Q: The target is a DUF493 domain-containing protein from Flavobacteriales: MLTFLKIYMDMIYICTKVMSLMNSKENPKKFYERFRGQLQTSQEWPGLYMFKFIVKSKSDQVEKLKKLFDKSQKEVSLVNSSKNTFQSLTIKIQMASPDEVIDIYKKVAKIHDVIIL

The starting binder is a nanobody, numbered sequentially along its chain: QVQLVESGGGVVQPGRSLRLSCAASGFTFSLAEMGWYRQAPGKQRELVARIFIRQGLINYADSVKGRFTISRDNSKNTMYLQMNSLKPEDTAVYYCAAFGVLGINDYEEYWGQGTQVTVSS

In silico complex, binder last:
Amino acid sequence: MLTFLKIYMDMIYICTKVMSLMNSKENPKKFYERFRGQLQTSQEWPGLYMFKFIVKSKSDQVEKLKKLFDKSQKEVSLVNSSKNTFQSLTIKIQMASPDEVIDIYKKVAKIHDVIIL
Amino acid sequence: QVQLVESGGGVVQPGRSLRLSCAASGFTFSLAEMGWYRQAPGKQRELVARIFIRQGLINYADSVKGRFTISRDNSKNTMYLQMNSLKPEDTAVYYCAAFGVLGINDYEEYWGQGTQVTVSS
């Protein structure tokens, strides 16, 4: 069973990502190319992709987010935080390419009070 | 334990520049966003600039676009806010913030103590 080793490697990966903040000299285009490459190798395209967002409970942000996905068949789930102050919105949807995923993230980034996971 | 320490605030005349720094340490969770927020007297705290860590996207409030620039220096584990062409309406306490998750539904947020920026003639 390699579950313990995978958990350990995932923690190292997460810590590396946290410690690897963007360098002030790096071009934002390089960050997009890195993320696009990660998407390309993570799964087959077209393919099912999962978006996950955190929003405040009882906000209108959930409906704003859903509208970004109104042209495609999707699975939507909404789970409350343990104290009901935040909600986790999960959208599983067929995406044609990494570029389509990135375009969605660009649109979501303009919506206030939404945390993108 | 997560610590965010802001510095670089001060009193300046309109049209001048300031550079804020946020030294970050102690993250033990999956970081999703870092950013700068501000609160003027009698007003609600508002976003100034933020970066979505995994996606590399940057978002600015409309009131600061073209004047403020968010950046990071990975070698120093420090986030910066370069504030140019400062206006009296930029007067506020500026806070560094970090947001992330520890699990599927365990949202975490951390805030610095704030640094005062005052723009007046």
């Amino acid at each position: 069973m390699l579950t313990f080793l995978k958990i350990y490697m995932d923690m190292i990966y997460i810590c590396t990502k946290v410690m690897s903040l963007m360098n002030s000299k790096e071009n934002p285009k390089k960050f997009y190319e890195r993320f696009r490459g990660q998407l390309q190798t993570s799964q087959e395209w077209p393919g099912l992709y999962m978006f996950k967002f955190i929003v405040k409970s009882k906000s209108d942000q959930v409906e704003k987010l859903k509208k970004l996905f109104d042209k495609s068949q999707k699975e939507v789930s909404l789970v409350n935080s343990s104290k009901n102050t935040f909600q986790s919105l999960t959208i599983k949807i067929q995406m044609a390419s990494p570029d389509e995923v990135i375009d969605i993230y660009k649109k979501v980034a303009k919506i206030h009070d939404v945390i993108i996971l | 334990q997560v610590q965010l320490v802001e510095s670089g605030g001060g009193v300046v005349q309109p049209g001048r520049s300031l550079r804020l720094s946020c030294a970050a340490s102690g993250f033990t969770f999956s970081l999703a966003e870092m950013g700068w927020y501000r609160q003027a007297p009698g007003k609600q705290r508002e976003l100034v600039a933020r970066i979505f860590i995994r996606q590399g996207l940057i978002n600015y409030a409309d009131s600061v676009k073209g004047r403020f620039t968010i950046s990071r220096d990975n070698s120093k584990n420090t986030m910066y806010l370069q504030m140019n062409s400062l206006k009296p309406e930029d007067t506020a306490v500026y806070y560094c913030a970090a947001f992330g998750v520890l699990g599927i539904n365990d949202y975490e947020e951390y805030w610095g103590q704030g640094t005062q920026v005052t723009v007046s003639s």

A: All structures and binding effects here come from computed models of the complex, not from measurements.

Q: Does E33A, in the binder's CDR1, reduce how well it holds onto the target?

A: No, the predicted hold becomes much firmer. Glu33 only grazes the target's Val114 and Ile115, and alanine makes no lasting contact, so the benefit may come from removing a charge beside a hydrophobic strand. Binder Phe52 now reaches target Ile115, and binder Arg54 meets target Met11 and Ile14, although binder Arg50 loses its hydrogen bond to the target's Val114 backbone. E33A is carried forward.

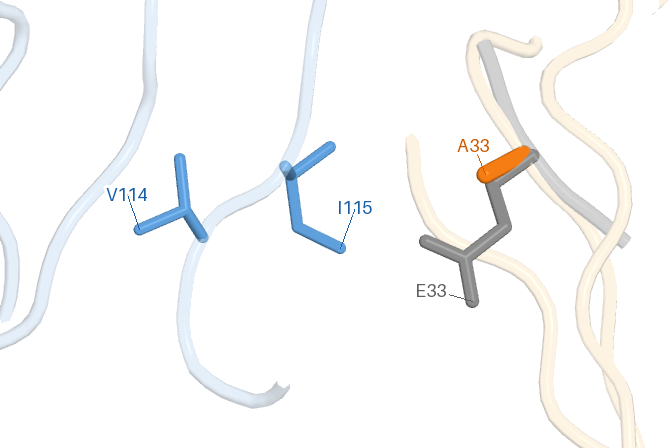
E33A beside target Val114 and Ile115, with the old side chain gray, the new one orange and target residues blue. Here and below, any dashes link polar atoms that lie close in one sampled model; the discussion ignores those that don't recur across predictions.

Q: Do A32V in CDR1 and E109W in CDR3 cost us anything in binding?

A: No, the variant gains predicted binding, and both substitutions are kept. Ala32 merely brushes the target's last residues, whereas valine rests against Leu117. Tryptophan keeps Glu109's contact with target Phe86 and adds Ile115, while binder Arg54 leaves target Met11. Larger nonpolar side chains plausibly cover this hydrophobic surface better, though this variant cannot divide the credit.

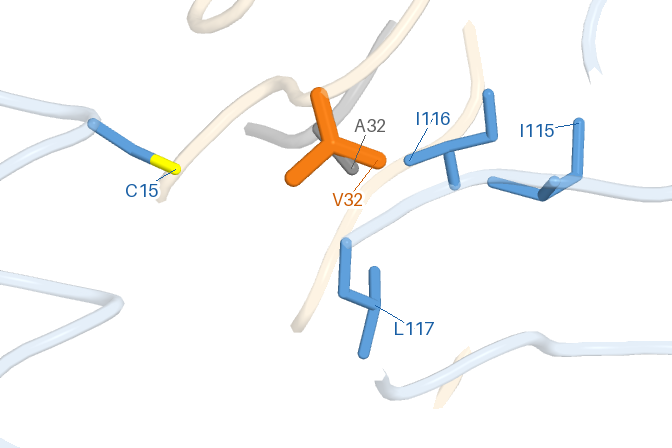
A32V with target Cys15, Ile115, Ile116 and Leu117.

Q: Relative to the running best, is the variant with Q55E in CDR2 and G103M in CDR3 a tighter or a looser binder?

A: Far looser, by prediction, with no reliable placement on the target. Gln55 normally lies against target Phe35, Tyr105 and Ile116 and hydrogen bonds to the Leu117 backbone, while Gly103's backbone bonds to target Tyr8. Glutamate lacks glutamine's hydrogen bond donor, and methionine may restrict the loop, so either could be responsible.

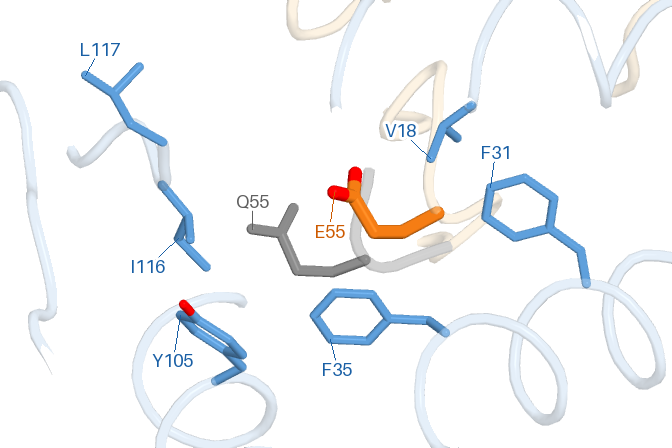
Q55E laid onto the earlier design's pose, near target Phe35, Tyr105, Ile116 and Leu117.

Q: Do F52Y in CDR2 and I104E in CDR3 weaken the binder's hold?

A: No, the modelled hold becomes firmer, making this the running best. Tyrosine preserves the ring's packing against target Ala109, Ile115 and Ile116 and adds a hydrogen bond to the Val114 backbone, presumably through its hydroxyl. Glu104 gives up isoleucine's contacts with target Leu5 and Tyr8 and only skims Phe4.

Nearby, binder Arg50 trades the backbone of target Ala109 for that of His112, binder Asn59 also bonds to His112, and binder Val101 meets target Leu117. Binder Gln55 loses target Ile116. The new polar contacts may explain the gain.

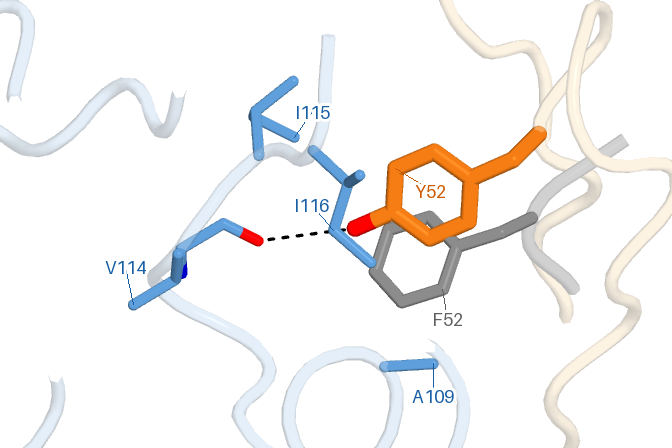
F52Y with target Ala109, Val114, Ile115 and Ile116.

Q: Does V32I in CDR1 cost any binding?

A: No cost; predicted binding stays about the same. Isoleucine leans on target Leu117 just as valine does, so the extra carbon seems to be tolerated without adding anything useful. Val32 stays.

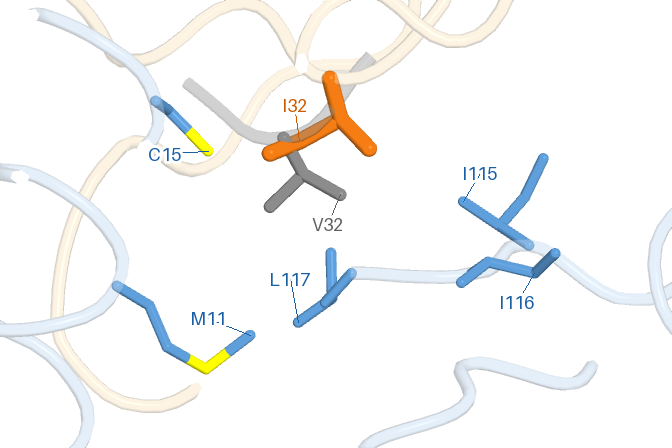
V32I with target Met11, Cys15 and Ile115 to Leu117.

Q: Is the V32A variant tighter or looser than the running best?

A: Much looser in the prediction. Alanine scarcely reaches target Leu117, and binder Leu47, Arg50 and Asn59 all lose contact with target His112. A new hydrogen bond from binder Asp106 to target Ser82 does not compensate. This reversal isolates position 32 and suggests that a branched side chain there helps seat the wider interface.

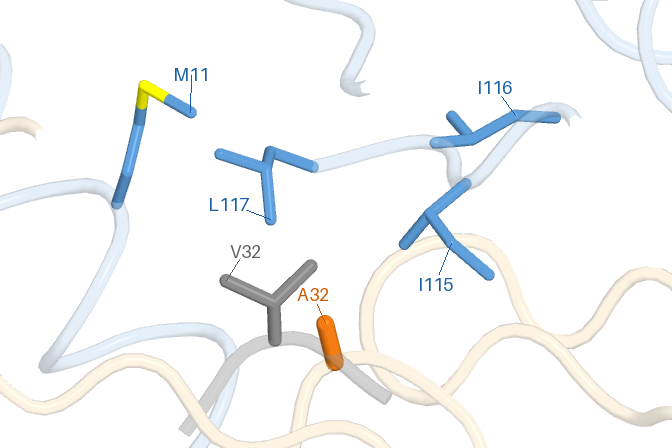
V32A with target Met11 and Ile115 to Leu117.

Q: Do Y52M and R54I, both in CDR2, reduce the hold on the target?

A: Yes, the predicted hold is greatly reduced, and no dependable complex emerges. Methionine removes the ring and hydroxyl that Tyr52 sets against the target's last strand. Isoleucine cannot reproduce Arg54's hydrogen bonds to target Tyr105 and the Leu117 backbone. Either loss could matter.

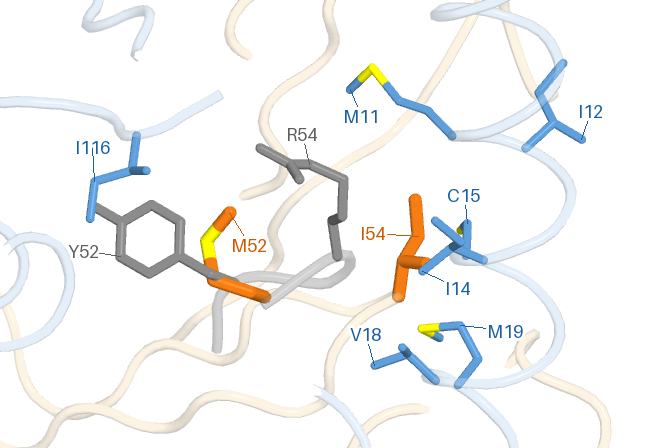
R54I and Y52M laid onto the earlier design's pose, near target Ile14, Cys15, Val18 and Ile116.

Q: Does Y52R alone cost us binding?

A: Yes, a great deal of predicted binding is lost, and the binder's position becomes uncertain. Tyr52 sits among the target's nonpolar Ala109, Ile115 and Ile116. Arginine can donate hydrogen bonds, but a flexible, charged chain is probably a poor replacement for an aromatic ring in those surroundings.

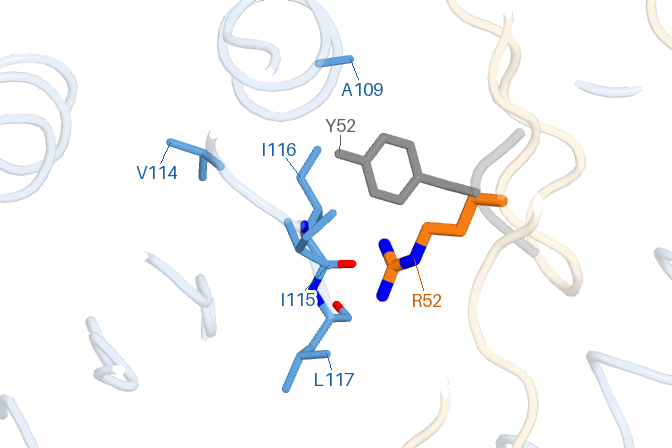
Y52R laid onto the earlier design's pose, near target Ala109 and Val114 to Leu117.

Q: With F29Y in CDR1 and Y107I in CDR3, is the binder tighter or looser?

A: It is predicted to be far looser, without a trustworthy arrangement. Tyr107 spans the target's Ile54, Ser81, Phe86 and Ser88, a patch that the smaller isoleucine may fail to cover. Phe29 has no stable target contact, but an added hydroxyl could disturb CDR1 from within.

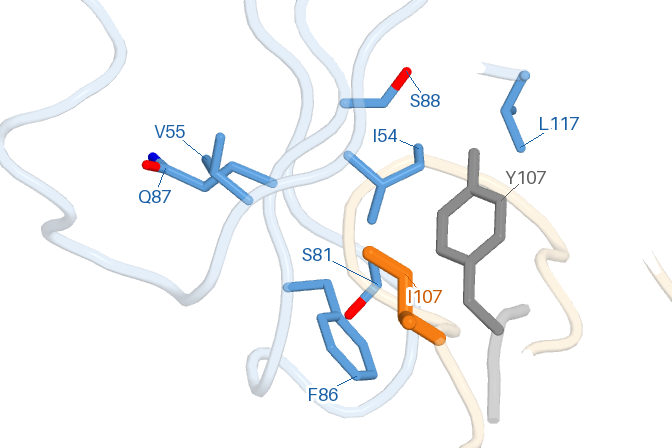
Y107I laid onto the earlier design's pose, near target Ile54, Ser81, Phe86 and Ser88.

Q: Do Y52F in CDR2 and W109K in CDR3 loosen the hold?

A: Yes, the computed hold is reduced. Phenylalanine keeps the ring's packing but drops the hydrogen bond to target Val114. Lysine only grazes target Phe86, where tryptophan covers both Phe86 and Ile115. The contacts with target His112 also disappear, although binder Gln55 regains target Ile116. Since the His112 hydrogen bonds arrive and leave with Tyr52, its hydroxyl may support them, though neither variant changes it alone.

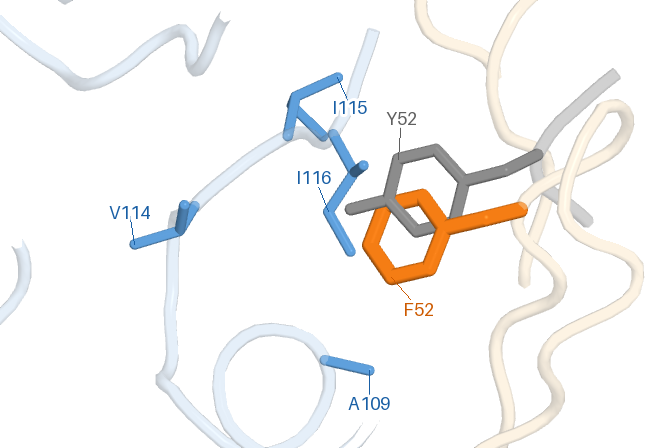
Y52F with target Ala109, Val114, Ile115 and Ile116.

Q: Is there a binding cost to Q55S in CDR2 with F99I in CDR3?

A: Yes, a large predicted one, and the model settles on no clear binding mode. Serine is probably too short to bridge target Phe35, Tyr105 and the Leu117 backbone as Gln55 does. F99I removes a broad ring from target Ile54, Phe86 and Ile115. Their separate effects are unknown.

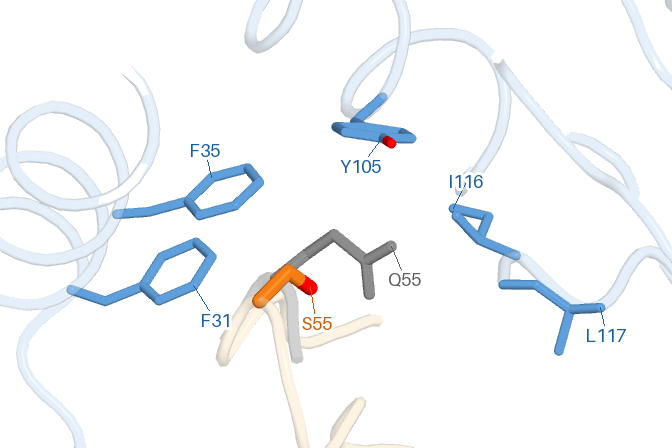
Q55S with target Phe31, Phe35, Tyr105, Ile116 and Leu117.

Q: Against the running best, does combining V32A and Y52F give a tighter or a looser binder?

A: A much looser one is expected, with no convincing placement. Restoring these starting residues removes the valine that meets target Leu117 and the hydroxyl at target Val114. V32A is already very damaging alone, so this says little about the hydroxyl's own worth.

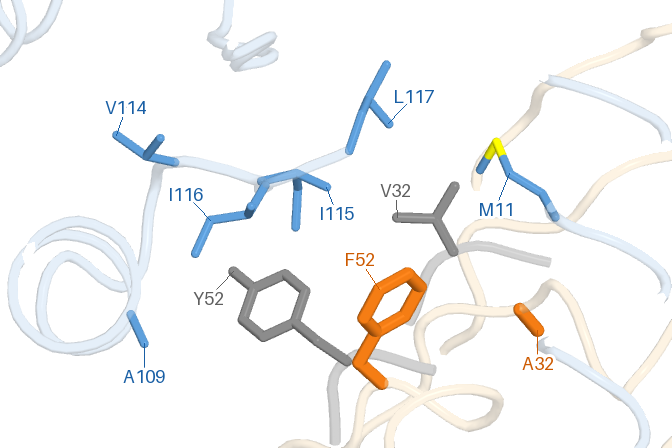
Y52F and V32A laid onto the earlier design's pose, near target Ala109 and Val114 to Leu117.

Q: Do R54I and G56I in CDR2 reduce how well the binder holds on?

A: Yes, the modelled hold falls sharply, and the binder shifts. Arg54's contacts with target Ile14, Tyr105 and Leu117 vanish, and its replacement finds no steady partner. Ile56 presses against target Phe31 and Phe35, where glycine only brushes Phe31, and binder Gln55 reaches target Ile116, but the contacts with target His112 are lost. The added packing apparently cannot replace the polar anchoring.

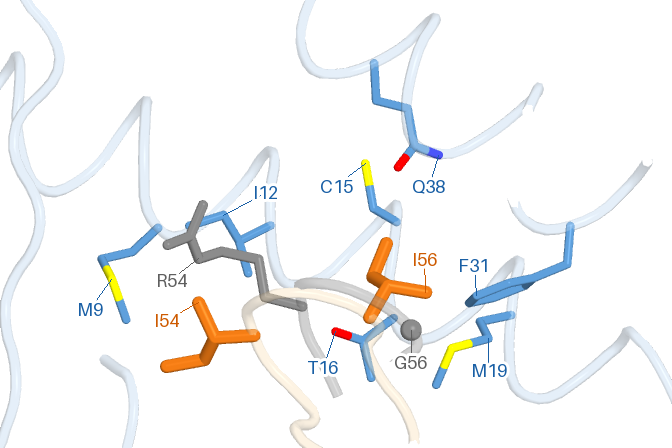
R54I and G56I with target residues including Cys15, Met19 and Phe31.

Q: Do R50L and Y52M in CDR2 cost us anything?

A: Yes, predicted binding drops steeply, leaving no well-defined complex. Arg50 and Tyr52 hydrogen bond to the target backbone at His112 and Val114, respectively. Neither new side chain can take over that role, which suggests that this stretch needs polar partners as well as nonpolar cover.

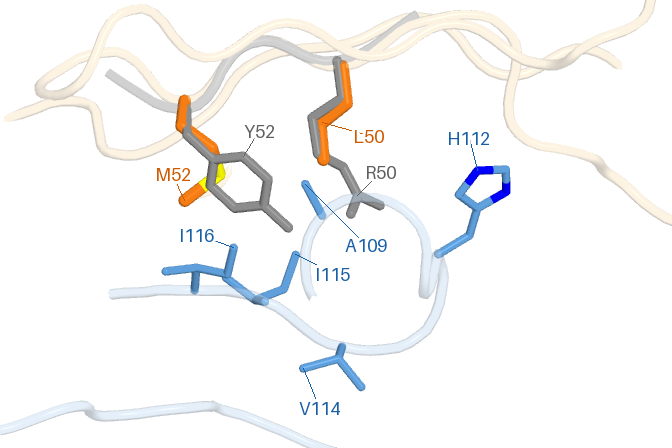
Y52M and R50L laid onto the earlier design's pose, near target Ala109, His112 and Val114 to Ile116.

Q: Is the variant with R50G and R54E tighter or looser?

A: Far looser as modelled, and its position is unreliable. Glycine removes the side chain that reaches target His112. Glutamate reverses the charge near Leu117, the last residue of the target chain as given, whose terminal carboxylate could repel it. That is an inference, and both arginines change together.

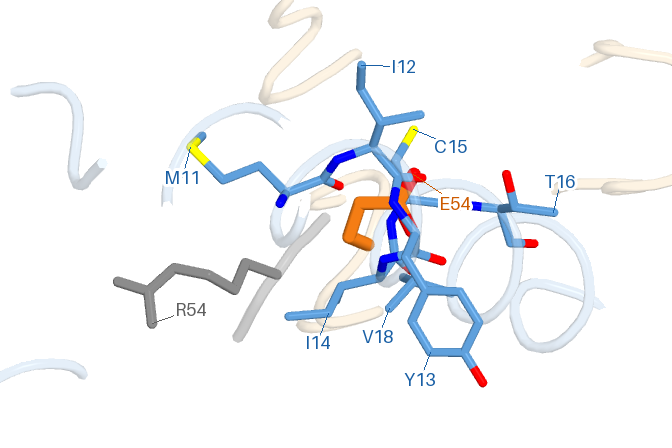
R54E laid onto the earlier design's pose, near target Met11 to Thr16 and Val18.

Q: Do Y52L in CDR2 and V101Y in CDR3 weaken the hold?

A: Yes, the predicted hold is much weaker, and the binder moves on the target. Leucine retains none of Tyr52's steady contacts, while Tyr101 meets target Leu117 as valine does. The hydrogen bonds from binder Arg54 to target Tyr105 and binder Asn59 to target His112 break, and binder Phe99 leaves target Ile54. Hydrophobicity alone seems insufficient at position 52, although the bulk of Tyr101 may contribute.

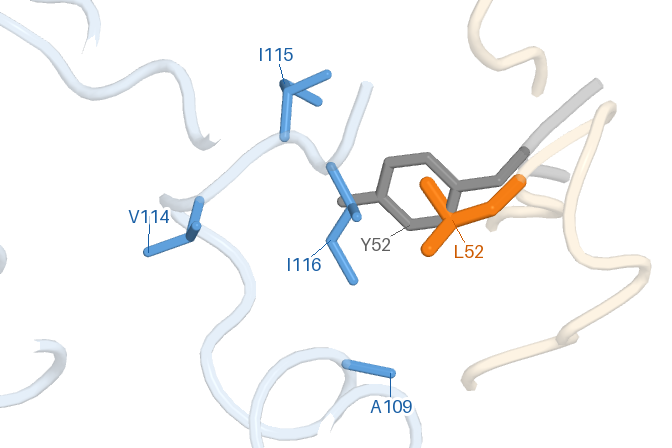
Y52L with target Ala109, Val114, Ile115 and Ile116.

Q: Does G56K in CDR2 with E104A in CDR3 cost any binding?

A: Yes, much of the computed binding is lost, with no credible docking. The contacts do not explain this, since Gly56 only skims target Phe31 and Glu104 hardly meets target Phe4. Possibly the CDR2 turn needs glycine's small size or backbone freedom.

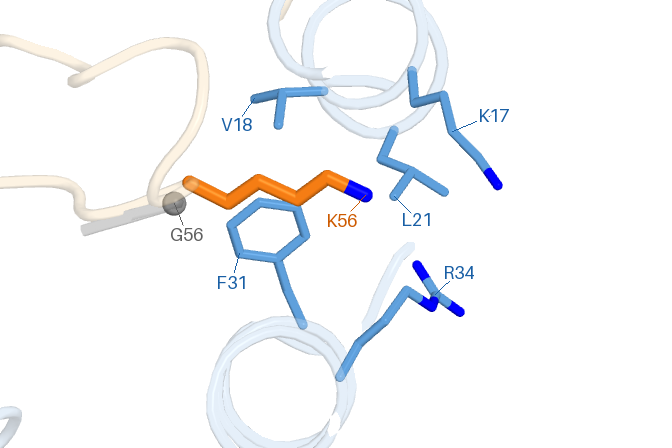
G56K laid onto the earlier design's pose, near target Lys17, Val18, Leu21, Phe31 and Arg34.

Q: Do I53Y and G56L in CDR2 make a tighter or a looser binder than the running best?

A: A far looser one, according to the prediction, which cannot place it securely. Ile53 fits against Cys15 and Val18 on a target helix, where tyrosine may be too large. Leucine could also crowd the turn at 56. Every replacement of Gly56 fares badly, but always alongside another substitution.

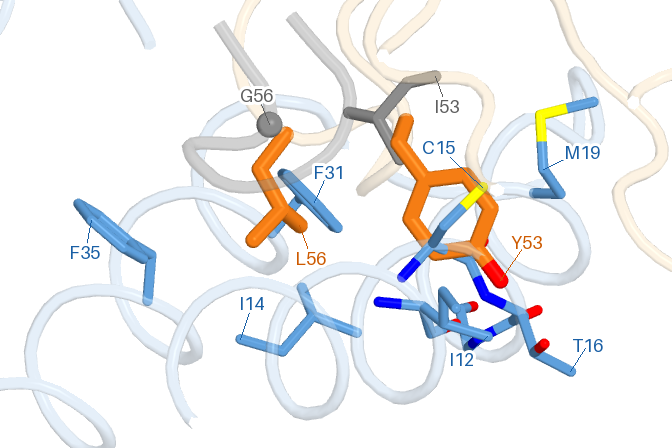
I53Y and G56L laid onto the earlier design's pose, near target Cys15, Met19, Phe31 and Phe35.

Q: Do R54M and Q55I in CDR2 reduce the hold?

A: Yes, the expected hold is greatly reduced. Methionine touches target Cys15 and Leu117, and isoleucine keeps the contacts with target Phe35 and Tyr105, but the original hydrogen bonds to Tyr105 and the Leu117 backbone are gone. Binder Leu47 and Arg50 also release target His112, and binder Tyr52 leaves target Ala109. Since both new residues still pack, the missing polar groups are a likely cause.

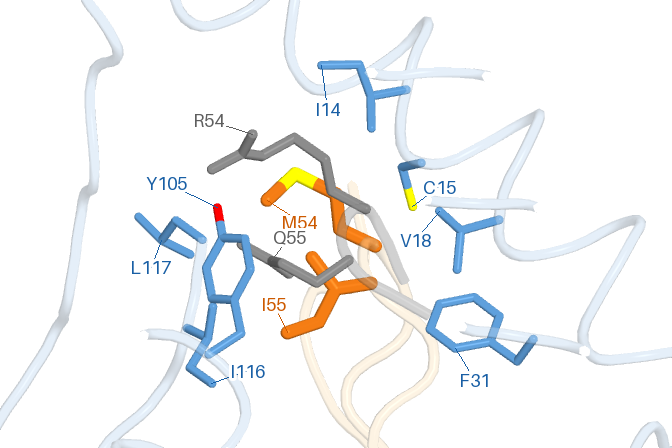
R54M and Q55I with target residues including Ile14, Cys15, Tyr105 and Leu117.

Q: Which design is best overall?

A: The one carrying A32V, E33A, F52Y, I104E and E109W. It has a confidently modelled interface and is predicted to bind far better than the start.

Its sequence is: QVQLVESGGGVVQPGRSLRLSCAASGFTFSLVAMGWYRQAPGKQRELVARIYIRQGLINYADSVKGRFTISRDNSKNTMYLQMNSLKPEDTAVYYCAAFGVLGENDYEWYWGQGTQVTVSS

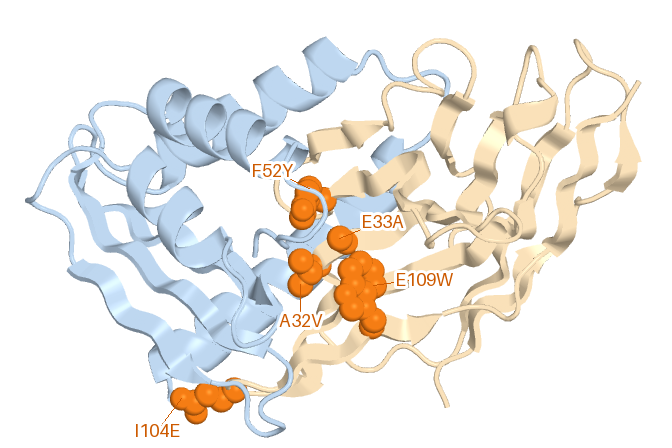
The whole final complex, with the target pale blue, the binder pale orange and side chains that differ from the start as orange spheres.

Q: What does this target want from a binder?

A: The predictions favor covering the hydrophobic side chains of the target's last strand while hydrogen bonding to its backbone. In the binder's CDR1, that means valine or isoleucine at 32 against target Leu117, and alanine rather than glutamate at 33. Single substitutions support both preferences.

In CDR2, they favor an aromatic ring at 52, preferably tyrosine, with Arg50 and Asn59 bonding to target His112, and Arg54 and Gln55 bonding to the target's Leu117 backbone. Binder Ile53 and Gly56 seem best retained. In CDR3, they favor the aromatic Phe99, Tyr107 and Trp109 around target Phe86. Most of these preferences rest on paired substitutions, so they are less certain individually.

The predictions argue against shrinking binder position 32 to alanine, putting arginine or an aliphatic side chain at 52, adding bulk at 56, removing those CDR3 rings, or exchanging CDR2's hydrogen bond donors for acidic or purely nonpolar side chains.